The target is a pyridoxamine 5'-phosphate oxidase family protein from Actinomycetes.

Target sequence: MSPSEATSPAARHAPAGRPGLPAPRPIAQRRADTERLLAQERHLWLASKGPRPHMVPLSYVFDGGVITMLTRRSGRTARNLAANGLVRAAFGAATDVVLIDGTVKLTDPADAPPEVRARHARLPLDPDRVEDAVSVCLTPRRVQAWRNFGEMPDRVIMHDGVWLV

Starting minibinder sequence: GPDDTPEERARMRRRGRRFFDRAYRTYLRLRDAVRAGREADDDDVQALAEYPFFVGSAFDNSDFDAIDPRFFEQQEPFEDVLDEIRRRRQ

The predicted pose of the binder on its target:
Amino acid sequence: MSPSEATSPAARHAPAGRPGLPAPRPIAQRRADTERLLAQERHLWLASKGPRPHMVPLSYVFDGGVITMLTRRSGRTARNLAANGLVRAAFGAATDVVLIDGTVKLTDPADAPPEVRARHARLPLDPDRVEDAVSVCLTPRRVQAWRNFGEMPDRVIMHDGVWLV
Amino acid sequence: GPDDTPEERARMRRRGRRFFDRAYRTYLRLRDAVRAGREADDDDVQALAEYPFFVGSAFDNSDFDAIDPRFFEQQEPFEDVLDEIRRRRQ
Repeated sequence: MSPSEATSPAARHAPAGRPGLPAPRPIAQRRADTERLLAQERHLWLASKGPRPHMVPLSYVFDGGVITMLTRRSGRTARNLAANGLVRAAFGAATDVVLIDGTVKLTDPADAPPEVRARHARLPLDPDRVEDAVSVCLTPRRVQAWRNFGEMPDRVIMHDGVWLV
Repeated sequence: GPDDTPEERARMRRRGRRFFDRAYRTYLRLRDAVRAGREADDDDVQALAEYPFFVGSAFDNSDFDAIDPRFFEQQEPFEDVLDEIRRRRQ
């Protein structure tokens, strides 16, 4: 083989008898799969910073590039978020990783802009009929999506709020 | 909470059972409306949605005596009937 042929097809494929890694999905495909998963799931796990790690499930709507949730303003999650708006959210199964890091804004549902109120209407609960409800809007800053070991090196598909497509 | 007396914990469990029983009856009405192709009552939709919201808040604050254990088997049916109603209204 010539020097260019020294990078033979075998170098691009696992040798016989060695485990091979699945080819990573292109970042554009991982974004599409992530957006599909966000549209299909009903709940996420939200990690907030308190005196101890705190992590609870919440119902959400993904719309307009943001994640809208409702919780009780008197709850531990809301109190943590009021003190520190930096969060991580996890979606779907642990074997198909989607993690979103971002910032949270708390809003009185009565004061929410019309597009946020429209997102509340897509949740089962009407927050205007629940006195203790607070709107939680997560703006994604970093998204990780990976399904296998081969996808881990390039797992970040959004950085600084911009998709890396 | 862990510091509550046994009587306080029992009282909270009884209250939690009453809340679940009301939510379950509301679920049955909504399920029957969906099966019959009738319009769901908006007040029933709100009332059912409030129960999982209450459970989430109780979970968030570790107020587990307030959560009726039957909810864990009924969470998905409750959510499914609400999702179906919303789908039909779109």

Every structure and every judgment of binding here is a computational prediction, not a measurement.

## Step 1: Phe59 and Asn61

Two swaps are made in binder helix 2, Phe59 to Ala and Asn61 to Ser. Phe59 rests against the target's Val56 and Pro57, while Asn61 hydrogen-bonds to the backbone of its Arg76. The variant is a far poorer predicted binder, so the starting sequence remains the working design. No reliable bound arrangement emerges. Both shorter side chains may fall short of their partners, but their effects cannot be separated.

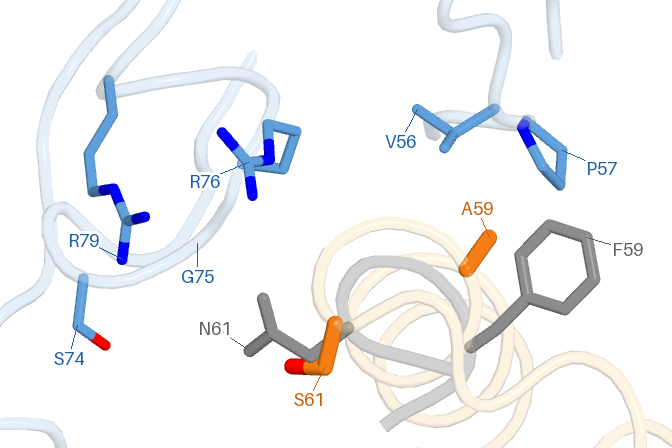
Phe59 to Ala and Asn61 to Ser near target Val56, Pro57 and Arg76, with old side chains gray, new ones orange and target residues blue. These views use one predicted model apiece and draw its polar contacts as dashes; the text counts only contacts that most of the models share.

## Step 2: Val55 and Glu76

Val55 to Ile in helix 2 accompanies Glu76 to Gly in helix 3. Val55 has no consistent target contact, and Glu76 only grazes the target's Arg42. The pair is predicted to impair binding and is dropped. The variant's placement is uncertain, and such sparse original contacts explain little, although glycine may loosen helix 3.

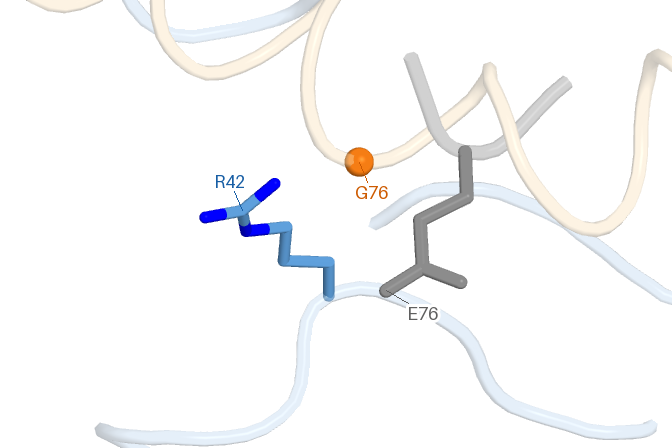
Glu76 to Gly beside target Arg42.

## Step 3: Ala49

Ala49 to Leu enlarges a helix 2 residue that sits against Pro124 and Leu125 in a target loop. This swap is computed to be strongly unfavorable, and alanine stays. The new contacts cannot be established, but the loop probably lies close enough to admit a methyl group and exclude a leucine.

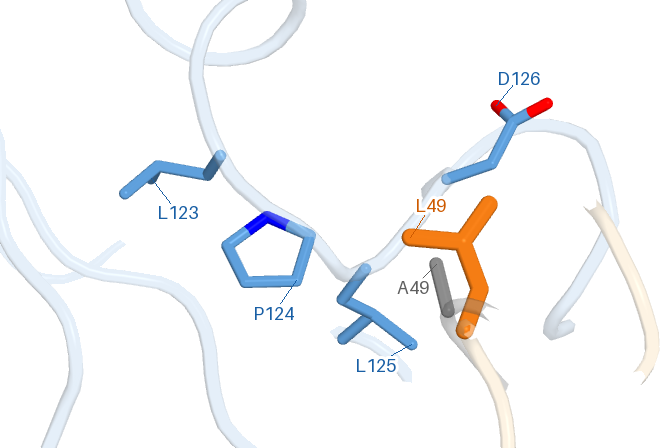
Ala49 to Leu next to target Leu123, Pro124, Leu125 and Asp126.

## Step 4: Gln46

Gln46 to Trp alters the preceding turn of helix 2. The glutamine lies along the target's Asp126 and Arg129 and hydrogen-bonds to the Asp126 backbone. Predicted to bind far worse, the variant is set aside. It has no dependable modelled position; the rigid indole plausibly crowds the loop and cannot reproduce the amide's hydrogen bond.

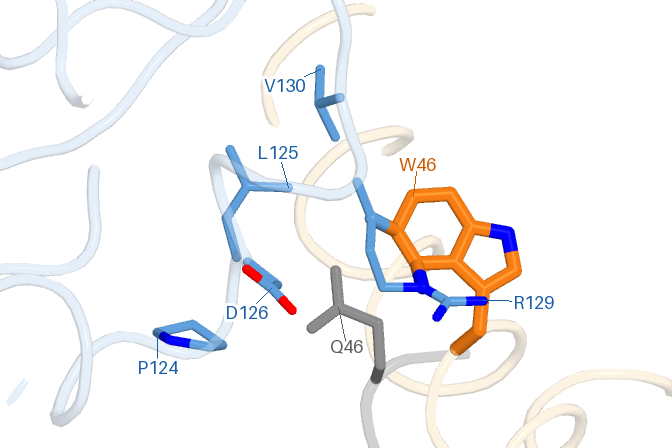
Gln46 to Trp with target Leu125, Asp126 and Arg129.

## Step 5: Asp60 and Glu79

Asp60 to Val in helix 2 is combined with Glu79 to Arg in helix 3. Asp60 hydrogen-bonds to the target's His54 and Thr77 and to the backbone of its Arg76 and Thr77. Glu79 forms a salt bridge with target Arg42 and a hydrogen bond with target His43.

The combination is predicted to impair binding severely and is not kept. No clear complex is obtained, and either swap could be responsible: valine's side chain cannot accept hydrogen bonds, and arginine brings a like charge toward Arg42.

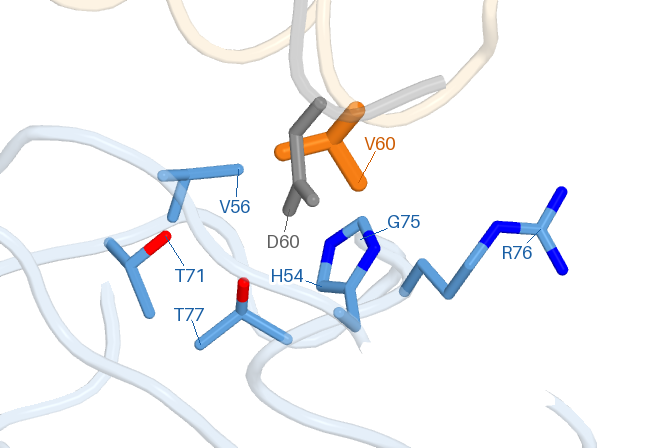
Asp60 to Val, overlaid on the working design's pose, among target His54, Arg76 and Thr77.

## Step 6: Gln75 and Leu82

Helix 3 receives Gln75 to Ser and Leu82 to Phe. Gln75 just brushes the target's His43, whereas Leu82 leans on its Pro124. The result is a much poorer predicted binder, and neither swap is retained. Its docking is unresolved. An aromatic ring may fit poorly against the proline, though a cost from the serine cannot be excluded.

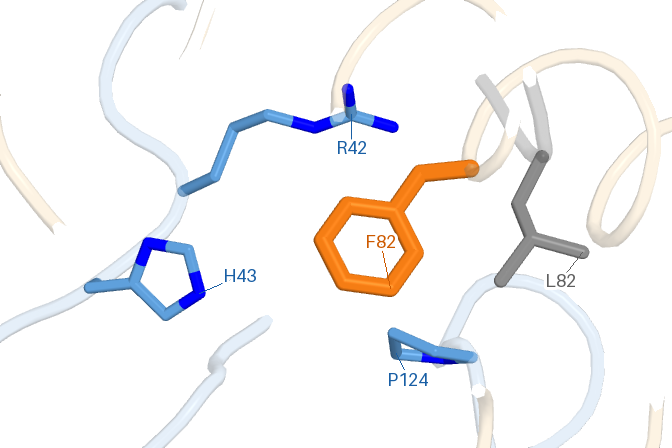
Leu82 to Phe near target Arg42, His43 and Pro124.

## Step 7: Asn61

Asn61 to Tyr, made alone, replaces the helix 2 amide that bonds to the backbone of target Arg76. The variant is predicted to bind much worse, leaving the working design as it was. Where the tyrosine would sit is unclear. Together with the serine variant in step 1, this suggests that the backbone contact needs asparagine's particular length and geometry.

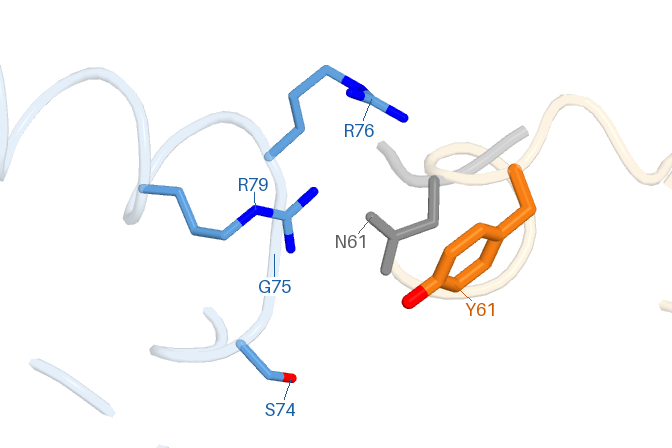
Asn61 to Tyr, superimposed on the working design's pose, near target Gly75, Arg76 and Arg79.

## Step 8: Glu79

Glu79 to Tyr puts an aromatic ring in place of the helix 3 carboxylate that engages target Arg42 and His43. The swap is computed to be highly unfavorable and is discarded. The model offers no trustworthy new contacts. Tyrosine can hydrogen-bond but is neutral and bulky, so charge pairing with Arg42 probably matters, in keeping with step 5.

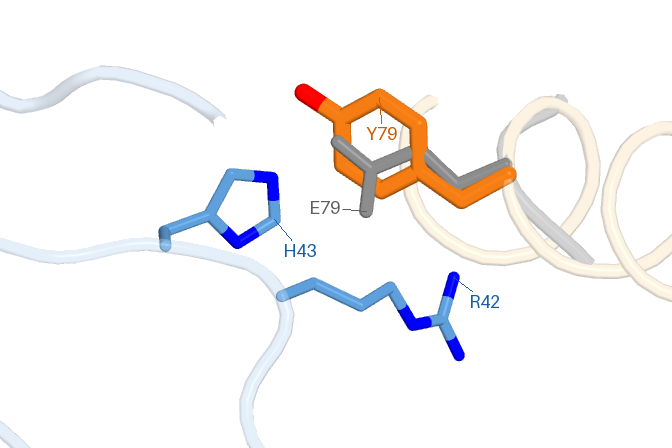
Glu79 to Tyr, laid over the working design's pose, beside target Arg42 and His43.

## Step 9: Leu82 and Arg86

Leu82 to His and Arg86 to Met change successive turns of helix 3. Leu82 touches target Pro124, and Arg86 lies against target Arg122 and hydrogen-bonds to its backbone. Together they are predicted to impair binding greatly, and the pair is rejected. The binder cannot be placed with assurance. Polar histidine may be a poor partner for the proline ring, but this step isolates neither swap.

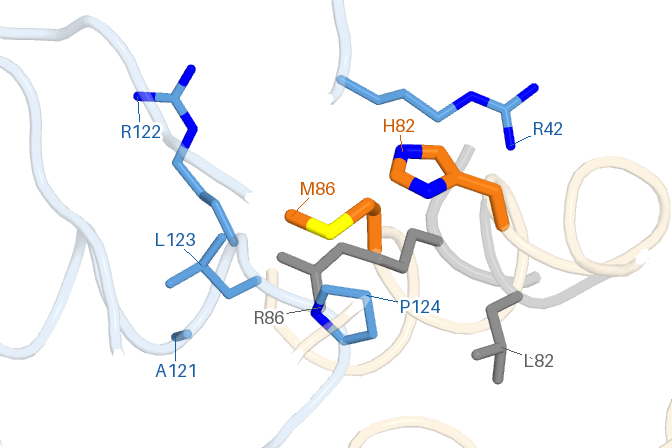
Leu82 to His and Arg86 to Met, overlaid on the working design's pose, near target Arg122, Leu123 and Pro124.

## Step 10: Phe59 and Arg86

Phe59 to Pro is paired with Arg86 to Lys, affecting the helix 2 contact with target Val56 and Pro57 and the helix 3 contact with target Arg122. This variant is a poorer predicted binder and is not carried forward. Its interface is undetermined. Proline may distort the end of helix 2, and lysine may not reproduce arginine's backbone hydrogen bond.

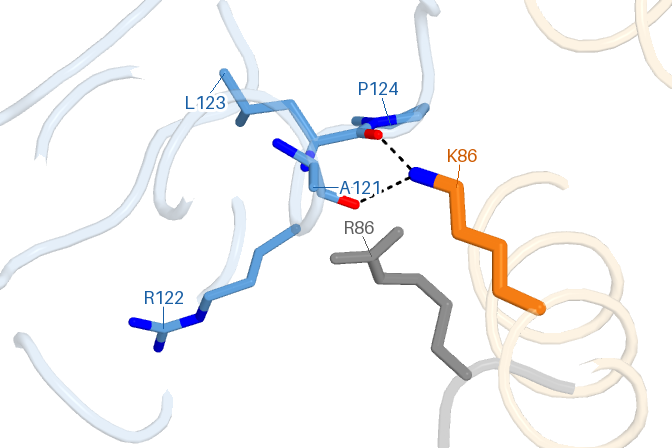
Arg86 to Lys alongside target Ala121, Arg122, Leu123 and Pro124.

## Step 11: Asp80

Asp80 to Asn exchanges an acid for its amide in helix 3, where the aspartate forms a salt bridge with target Arg42. The design is predicted to bind far worse, so aspartate remains. Although no convincing complex is available, the two side chains are so similar in size that the lost charge is the likeliest cause.

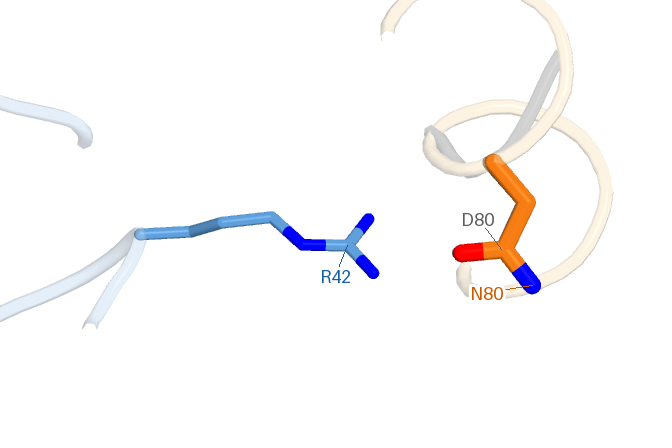
Asp80 to Asn, superimposed on the working design's pose, next to target Arg42.

## Step 12: Phe54 and Arg86

Phe54 to Asp in helix 2 comes with Arg86 to Met in helix 3. Phe54 has no lasting partner on the target, while Arg86 touches target Arg122 and bonds to its backbone. The variant is a far better predicted binder and becomes the working design.

Asp54 forms a salt bridge with Arg72 on a target strand. Met86 gives up the hydrogen bond but lies along the target's Arg122, Leu123 and Pro124. Elsewhere, binder Glu50 loses contact with target Val130, and binder Phe53 with target Ala133. The gain may reflect the new charge pair, the neutral and broader packing beside Arg122, or both. Because Met86 is accommodated here, His82 becomes the likelier source of the loss in step 9.

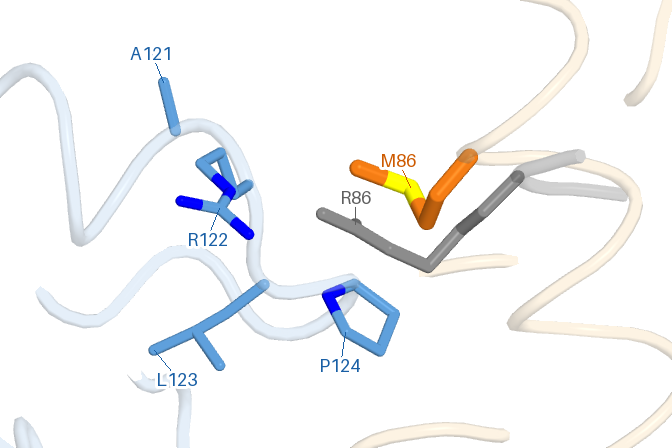
Arg86 to Met with target Ala121, Arg122, Leu123 and Pro124.

## Step 13: Phe19 and Phe64

Phe19 to Glu in helix 1 and Phe64 to Pro in a binder loop replace aromatic residues that make no regular contact with the target. The pair is computed to be very unfavorable and is dropped. No binding mode is established, and interface contacts do not explain the result. The phenylalanines may instead support the binder's own fold.

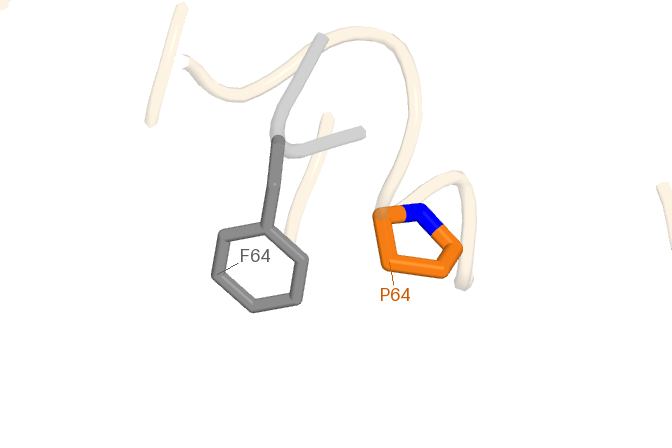
Phe64 to Pro, with no target residue near enough to be drawn.

## Step 14: Phe53 and Asp60

Phe53 to Ala and Asp60 to Trp both fall in helix 2. Phe53 nestles among the target's Leu70, Thr71, Arg72, Leu125 and Val130, and Asp60 hydrogen-bonds with its His54, Arg76 and Thr77. These swaps are predicted to impair binding sharply, and neither is adopted. The modelled complex is too uncertain to interpret. Alanine presumably leaves a hollow unfilled, while tryptophan may overfill a polar site.

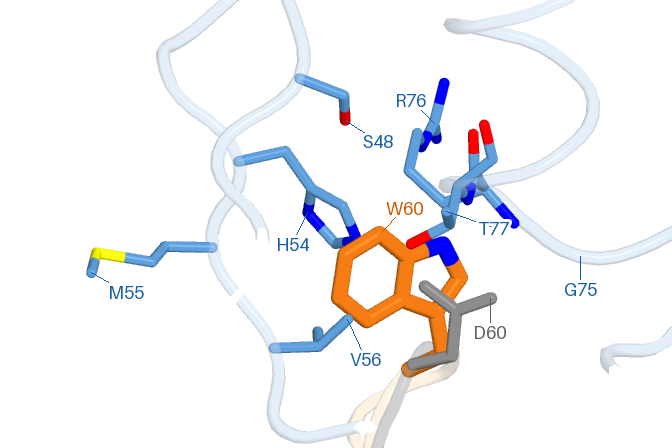
Asp60 to Trp, laid over the working design's pose, among target His54, Val56, Arg76 and Thr77.

## Step 15: Gly56

Gly56 to Glu adds a side chain at a helix 2 position with no persistent target contact. The variant is predicted to bind better, and Glu56 joins the working design. The glutamate reaches Leu58 and Ser59 on a target strand, lying against both and hydrogen-bonding to the serine's side chain and backbone. These added contacts probably account for the gain, and replacing glycine may also steady the helix.

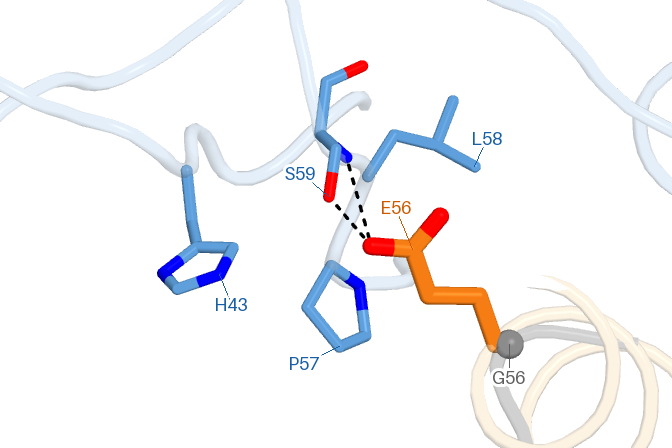
Gly56 to Glu near target His43, Pro57, Leu58 and Ser59.

## Step 16: Phe59 and Ser62

Phe59 to Ile in helix 2 is made with Ser62 to Asp in the following loop. In the working design, Phe59 touches target Pro57 and Ser62 has no stable target partner. The pair is computed to be favorable, and both swaps are kept.

Ile59 preserves the Pro57 contact, so an aromatic ring appears unnecessary there, and Asp62 gains a salt bridge with target Arg76. That charge pair is a plausible explanation, but neither swap is tested alone.

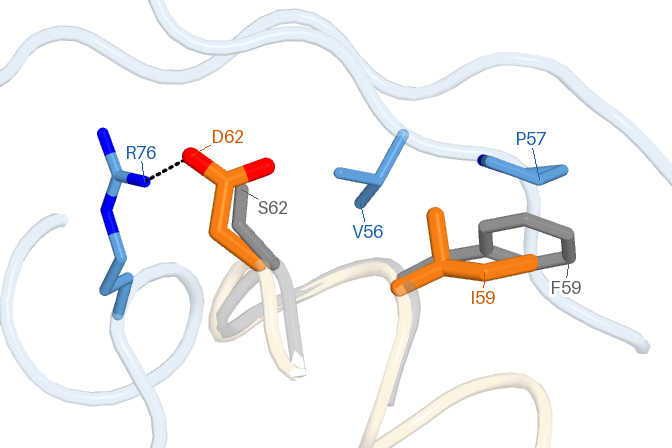
Phe59 to Ile and Ser62 to Asp beside target Val56, Pro57 and Arg76.

## Step 17: Glu50 and Leu82

Glu50 to Leu in helix 2 and Leu82 to Gly in helix 3 change residues that meet target Leu125 and Pro124, respectively. A far poorer predicted binder results, and the working design stands. The variant has no well-defined place on the target. Glycine would remove the packing against the proline and could weaken helix 3; the part played by Leu50 is unknown.

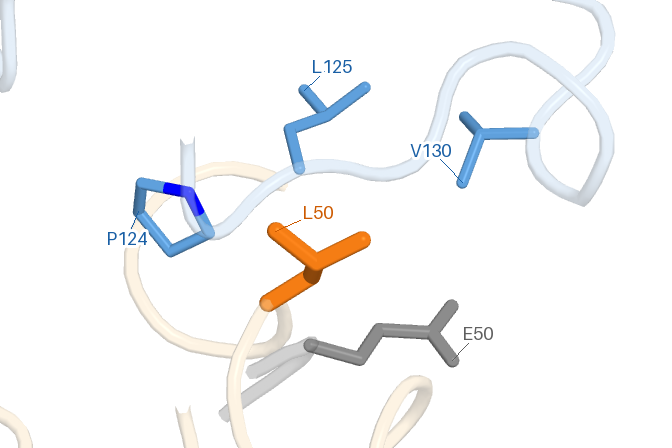
Glu50 to Leu near target Pro124, Leu125 and Val130.

## Step 18: Gln46 and Asp60

Helix 2 takes Gln46 to Asn and Asp60 to Tyr. Gln46 runs along target Leu125, Asp126 and Arg129 and bonds to the Asp126 backbone, while Asp60 holds its hydrogen bonds to target His54, Arg76 and Thr77. The variant is predicted to bind much worse and is set aside. Its contacts remain uncertain, but asparagine may be too short to reach the backbone, and tyrosine too large for the aspartate's site.

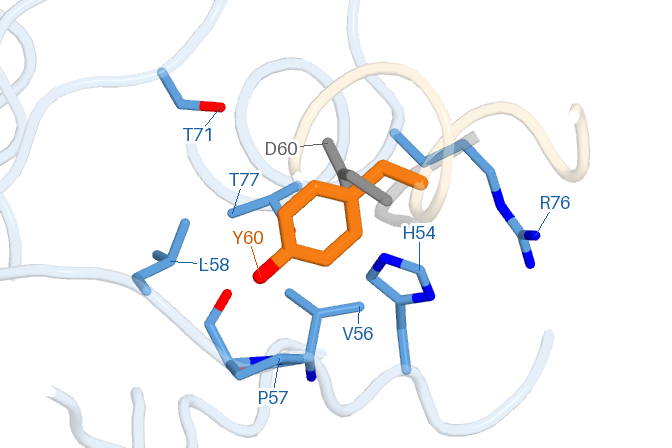
Asp60 to Tyr, overlaid on the working design's pose, among target His54, Val56, Arg76 and Thr77.

## The resulting design and the target's preferences

The best design is that of step 16, which carries Phe54 to Asp, Gly56 to Glu, Phe59 to Ile, Ser62 to Asp and Arg86 to Met. It is predicted to bind far better than the starting design, and its interface is modelled with confidence.

Final sequence: GPDDTPEERARMRRRGRRFFDRAYRTYLRLRDAVRAGREADDDDVQALAEYPFDVESAIDNDDFDAIDPRFFEQQEPFEDVLDEIMRRRQ

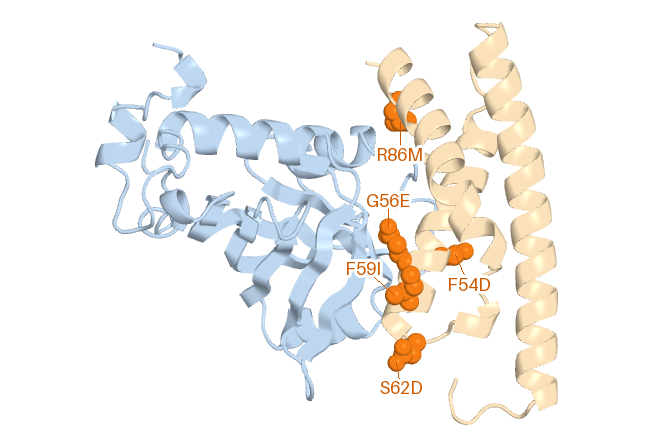
The whole final complex, with the target pale blue, the binder pale orange and side chains that differ from the start as orange spheres.

The predictions favor a binder that meets the target's arginines with acidic side chains, mostly from helices 2 and 3. Binder Asp43 pairs with target Arg129, Asp54 with Arg72 and Asp62 with Arg76, while binder Glu79, Asp80 and Asp83 gather at Arg42. Single swaps support the acids at positions 79 and 80; Asp43 and Asp83 are never varied. The predictions also favor polar side chains sized to reach the target's backbone: Gln46, Glu56, Asp60 and Asn61.

The preferred nonpolar contacts appear closely fitted. The binder's aromatic Phe53 sits between the target strand bearing Leu70 and the loop bearing Leu125. A small Ala49, an aliphatic Leu82 and a flexible Met86 surround target Pro124, and either isoleucine or phenylalanine at binder position 59 covers target Pro57.

The clearest changes to avoid, on these predictions, are added bulk at binder positions 46, 49 and 61 and loss of negative charge at 79 or 80. Paired swaps argue less directly against replacing Phe53, Asp60 or Leu82, putting glycine or proline into the interface helices, or disturbing Phe19 and Phe64, which may hold the binder in shape.